# Substitutions in an antibody Fv directed at a PilZ domain-containing protein

The starting design was an antibody Fv whose heavy-chain and light-chain loops lay across the β-strands of its target, a PilZ domain-containing protein from Pseudomonadota. All structures and binding effects described here were predicted by computation, and experiments might show otherwise.

Target sequence: MSTPYPNLKPVLVELRLDEVDSRGGAVAEMIASTARPMALSISPELMWYGFVLNDRGITRITPGTRAHCTISFINHDGAKEVFPCGRVAAFGDGSSTKGLIRIIRFD

Starting design: VH: EVQLVQSGAEVKKPGSSVKVSCKASGGIFSKSTISWVRQAPGQGLEWMGVIDLLFRILNYAQKFQGRVTITADESTSTAYMELSSLRSEDTAVYYCARGYGESPDPFYWGQGTLVTVSS VL: NFMLTQPHSVSESPGKTVTISCTRSSGSIRNGLVQWYQQRPGSAPTTVIYEEDKRPSGVPDRFSGSIDSSSNSASLTISGLKTEDEADYYCQSFDYNTYATVFGGGTKLTVL

Residues are numbered sequentially along each chain. Heavy-chain Leu54 and Phe55 covered target Val88 and Leu100, while heavy-chain Asp52 formed a salt bridge with target Arg102. Light-chain Tyr96 and Tyr99 both met target Glu14, and light-chain Arg30 and Glu52 paired with target Asp107 and Arg105, respectively. Each variant was compared with its parent, the best design up to that point.

## Light-chain Y96H and N97Y

The light-chain Y96H/N97Y variant was predicted to bind far worse. In the parent's CDR-L3, Tyr96 rested against target Glu14, His68 and Ile104, whereas Asn97 only grazed target His68. The variant could not be placed reliably on the target. A smaller, more polar ring at position 96 may have weakened packing, but the effects of the two substitutions could not be separated.

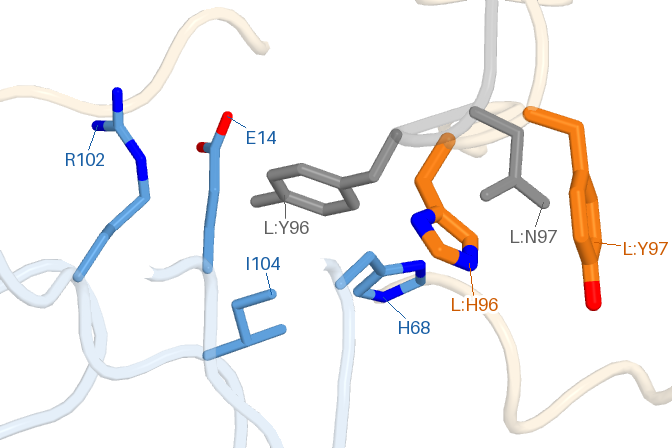
Light-chain Y96H and N97Y are overlaid on the parent's pose near target Glu14, His68 and Ile104, with old side chains gray, new ones orange and target residues blue. Dashes in these pictures mark polar contacts in a single prediction; the discussion ignores those that don't recur across predictions.

## Light-chain N97G

Light-chain N97G made the Fv bind worse in the prediction. Asparagine's slight contact with target His68 gave way to no consistent contact at all. So small a loss hardly explained the result, although glycine may also have loosened CDR-L3.

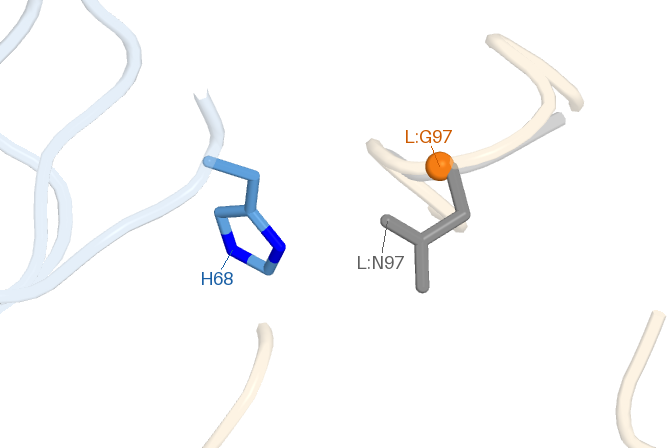
Light-chain N97G is shown beside target His68.

## Light-chain N31L

The prediction for light-chain N31L was a large loss of binding. Asn31 in CDR-L1 had made a backbone hydrogen bond to target His68, and the variant had no dependable pose. Leucine's branched, nonpolar side chain may have fitted poorly where the loop approached the target so closely.

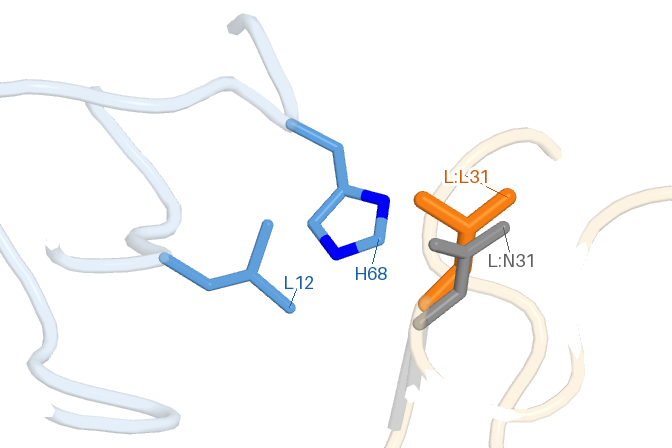
Light-chain N31L is shown with target Leu12 and His68.

## Light-chain N31G

As for light-chain N31G, the Fv was expected to bind about as well as before. Glycine kept the backbone hydrogen bond to target His68, although light-chain Glu51 lost contact with target Cys85. The asparagine side chain thus seemed dispensable, suggesting that leucine had introduced something unfavorable. The starting design remained the parent.

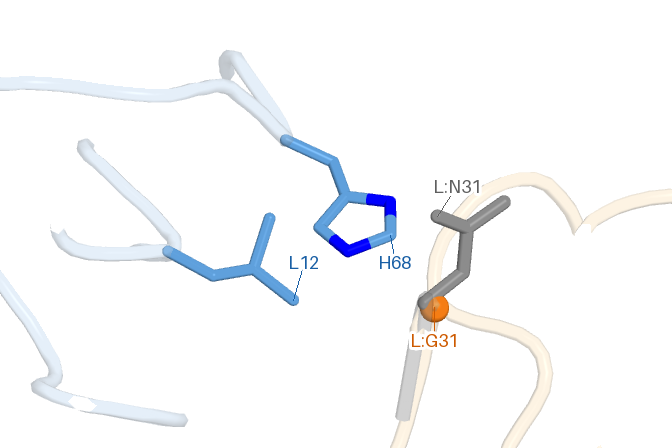
Light-chain N31G is shown with target Leu12 and His68.

## Heavy-chain F55R and light-chain E52Q

With heavy-chain F55R and light-chain E52Q, the modelled association deteriorated sharply. Phe55 in CDR-H2 had nestled among target Glu14, Arg16, Val88, Leu100 and Arg102, and Glu52 in CDR-L2 had formed a salt bridge with target Arg105. No convincing complex emerged. Placing a positive charge near two target arginines could have been responsible, as could neutralizing the glutamate.

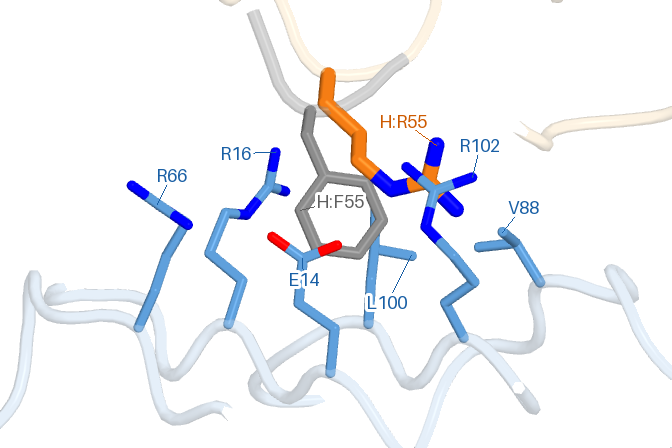
Heavy-chain F55R is overlaid on the parent's pose among target Arg16, Val88, Leu100 and Arg102.

## Heavy-chain I57Q and light-chain Y99R

In predicted binding, heavy-chain I57Q with light-chain Y99R was a long step backward. Both original residues had leaned on target Arg66, and Tyr99 had also hydrogen-bonded to target Glu14 and Arg102. The variant's placement was uncertain. Lost packing or repulsion between arginines offered plausible explanations, but neither substitution was tested alone.

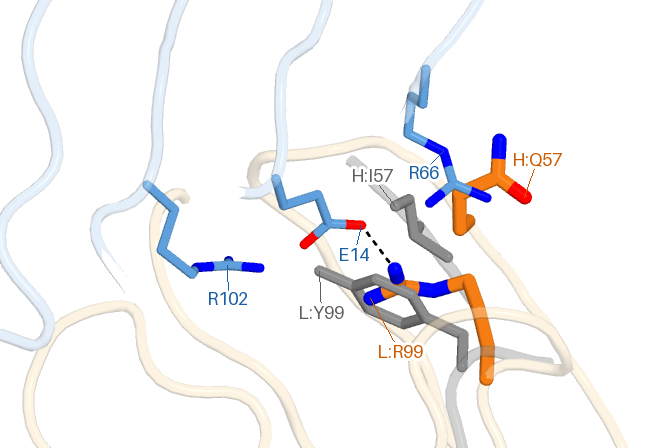
Light-chain Y99R and heavy-chain I57Q are shown with target Glu14, Arg66 and Arg102.

## Light-chain Y96N

The light-chain Y96N variant was computed to bind far worse. Tyrosine had spanned target Glu14, His68 and Ile104, and with asparagine no trustworthy pose was found. This single substitution suggested that the site needed a broad packing surface, which a short amide could not supply.

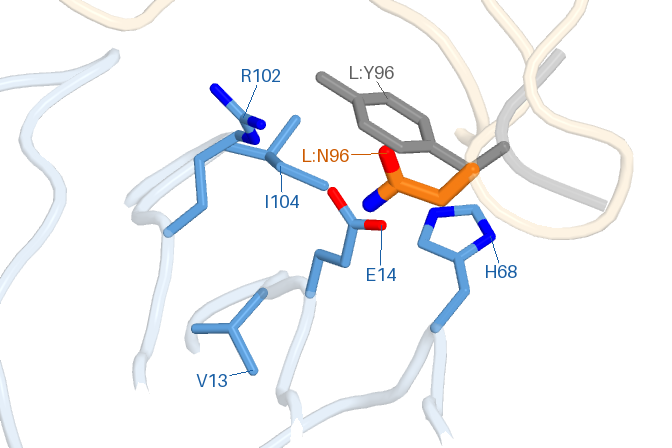
Light-chain Y96N is overlaid on the parent's pose near target Glu14, His68 and Ile104.

## Heavy-chain P104V

Heavy-chain P104V improved the Fv's predicted binding. Valine, like proline, lay against target Arg102. Nearby in CDR-H3, heavy-chain Glu102 gained a hydrogen bond to the backbone of target Val88, while light-chain Glu51 lost contact with target Cys85. Because proline restricts backbone geometry, its replacement may have let the loop settle more favorably. This variant became the parent.

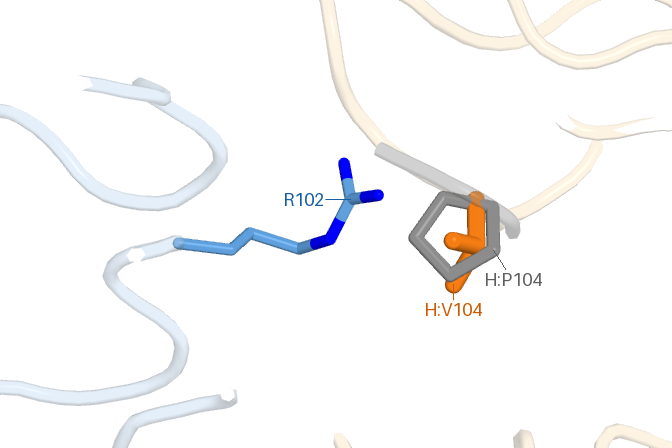
Heavy-chain P104V is shown beside target Arg102.

## Heavy-chain L54I and I57V

The computed result for heavy-chain L54I with I57V was a gain in binding. Both CDR-H2 positions kept their partners, with Ile54 against target Val88 and Val57 against target Arg66, so the contacts did not explain the gain. The reshaped aliphatic side chains may have fitted better, though neither could be credited alone. Both were carried forward with P104V as the new parent.

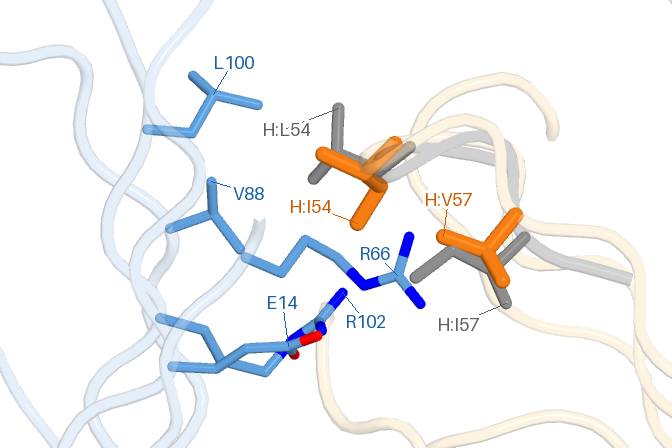
Heavy-chain L54I and I57V are shown with target Arg66, Val88 and Leu100.

## Light-chain E52D

As for light-chain E52D, predicted binding ended up much as before. Aspartate preserved the salt bridge with target Arg105, whose long, flexible side chain presumably accommodated the shorter acid. The parent kept its glutamate.

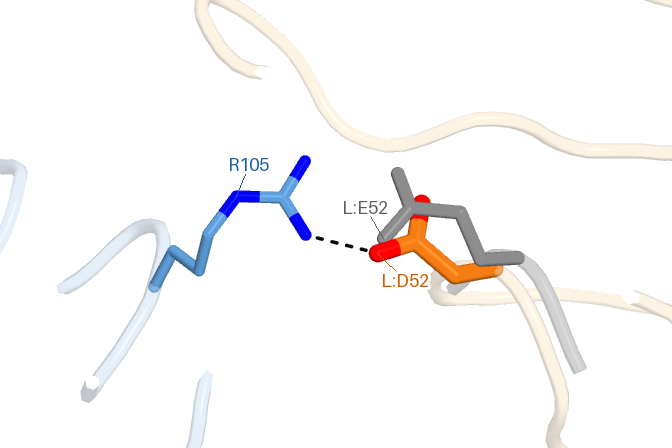
Light-chain E52D is shown beside target Arg105.

## Heavy-chain F55L

With heavy-chain F55L, the predicted association weakened greatly. In the parent, Phe55 touched target Glu14, Arg16, Val88, Leu100, Ile101 and Arg102, and made a backbone hydrogen bond to Arg16. In the variant the Fv shifted, and leucine met target Val82 and Pro84 instead. Heavy-chain Glu102 lost a salt bridge with target Arg87, and heavy-chain Val104 parted from target Arg102. Hydrophobicity alone seemed insufficient, perhaps because a flat ring fitted both the nonpolar patch and its bordering arginines.

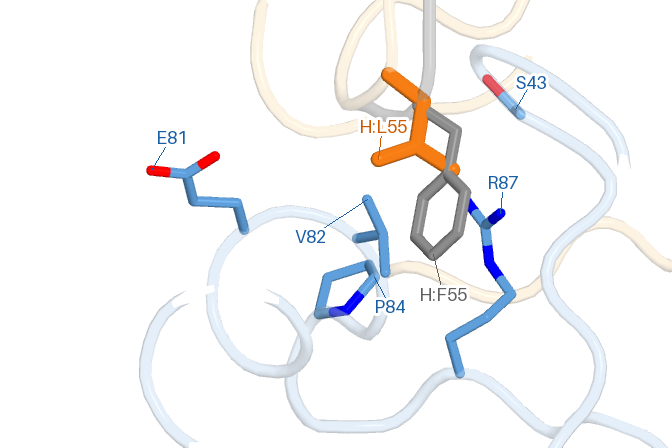
Heavy-chain F55L is shown near target Val82 and Pro84, with the parent overlaid on the variant's pose.

## Light-chain G32F and Y99V

In modelled binding, light-chain G32F with Y99V fell far behind the parent. Gly32 had made a backbone hydrogen bond to target Arg105, and Tyr99 had hydrogen-bonded to target Glu14 and Arg102. The variant had no well-defined placement. Phenylalanine may have crowded CDR-L1, and valine lacked tyrosine's reach and hydroxyl group, so either could have contributed.

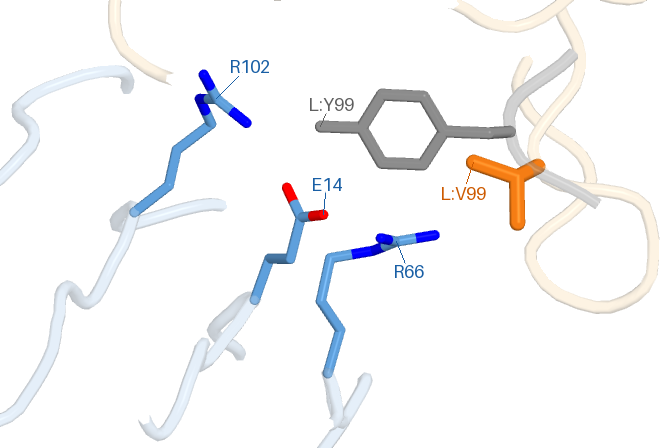
Light-chain Y99V is overlaid on the parent's pose near target Glu14, Arg66 and Arg102.

## Light-chain L33V

The light-chain L33V variant was predicted to bind about as well as the parent. Both side chains contacted target Ile104, suggesting that this CDR-L1 position tolerated a smaller aliphatic residue. The substitution was not retained.

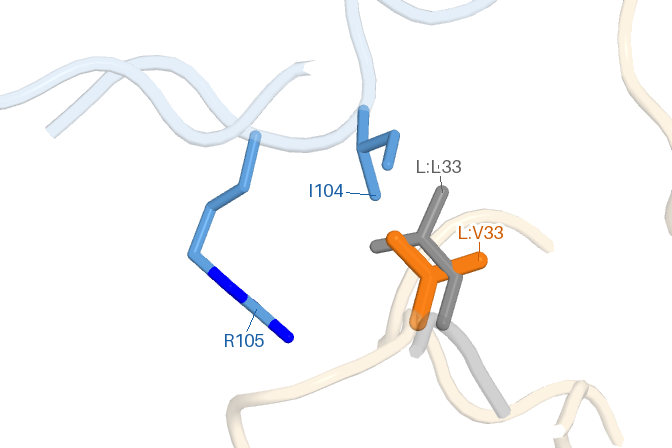
Light-chain L33V is shown with target Ile104 and Arg105.

## Heavy-chain F55Q

Heavy-chain F55Q made the computed binding much worse. Phenylalanine had covered the patch around target Val88, Leu100 and Ile101, whereas the glutamine variant could not be positioned with confidence. A flexible, polar amide was probably a poor match for that surface, consistent with the preference for a ring inferred from F55L.

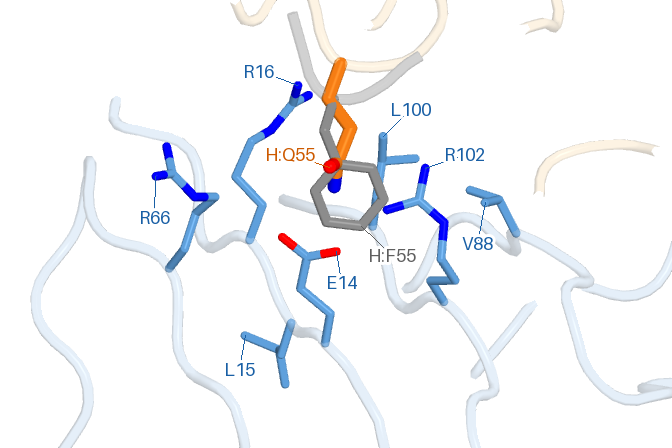
Heavy-chain F55Q is overlaid on the parent's pose among target Arg16, Val88, Leu100 and Arg102.

## Heavy-chain V57S and S103G

The prediction for heavy-chain V57S with S103G was a large loss of binding. Val57 had rested against target Arg66, and Ser103 had just brushed target Gly86. Neither replacement held a consistent contact, and light-chain Arg30 lost its salt bridge with target Asp107. Reduced packing in CDR-H2, a more flexible CDR-H3, or both may have been responsible.

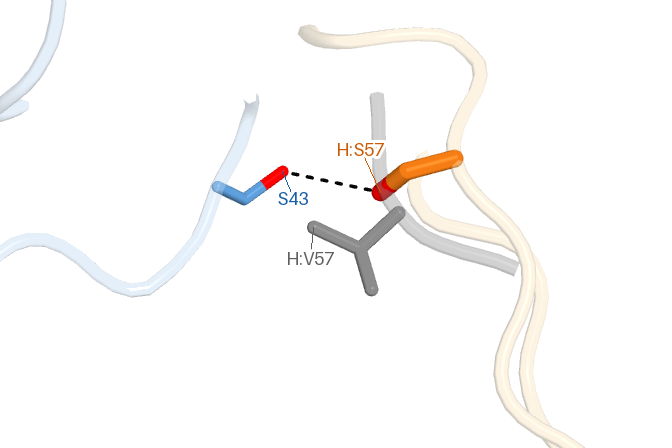
Heavy-chain V57S is shown with target Ser43, with the parent overlaid on the variant's pose.

## The design carrying heavy-chain L54I, I57V and P104V

The best design combined heavy-chain L54I, I57V and P104V with the original light chain. It was predicted to bind far better than the starting design, and its interface was modelled with confidence.

Final design: VH: EVQLVQSGAEVKKPGSSVKVSCKASGGIFSKSTISWVRQAPGQGLEWMGVIDLIFRVLNYAQKFQGRVTITADESTSTAYMELSSLRSEDTAVYYCARGYGESVDPFYWGQGTLVTVSS VL: NFMLTQPHSVSESPGKTVTISCTRSSGSIRNGLVQWYQQRPGSAPTTVIYEEDKRPSGVPDRFSGSIDSSSNSASLTISGLKTEDEADYYCQSFDYNTYATVFGGGTKLTVL

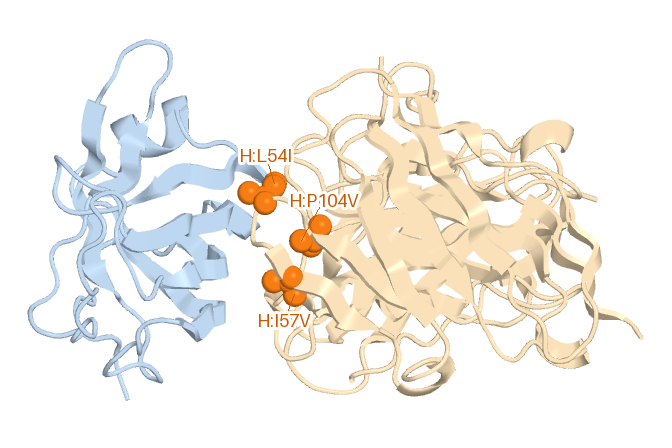
The final complex is shown with the target pale blue, the Fv pale orange and the heavy-chain L54I, I57V and P104V side chains as orange spheres.

Against this target, the predictions favored an interface carried by aromatic residues. The clearest cases were heavy-chain Phe55, over target Val88 and Leu100, and light-chain Tyr96, against target His68 and Ile104. Light-chain Tyr99 also appeared valuable for its hydrogen bonds to target Glu14 and Arg102, although it was never changed alone.

Around these rings, the predictions favored β-branched aliphatic residues at heavy-chain position 104 and, as a pair, at 54 and 57. In the light chain, they accepted either acid at position 52 opposite target Arg105, leucine or valine at 33, and asparagine or glycine at 31. They argued against replacing the rings with smaller or charged side chains, putting leucine at light-chain position 31 or glycine at 97, and combining serine at heavy-chain position 57 with glycine at 103.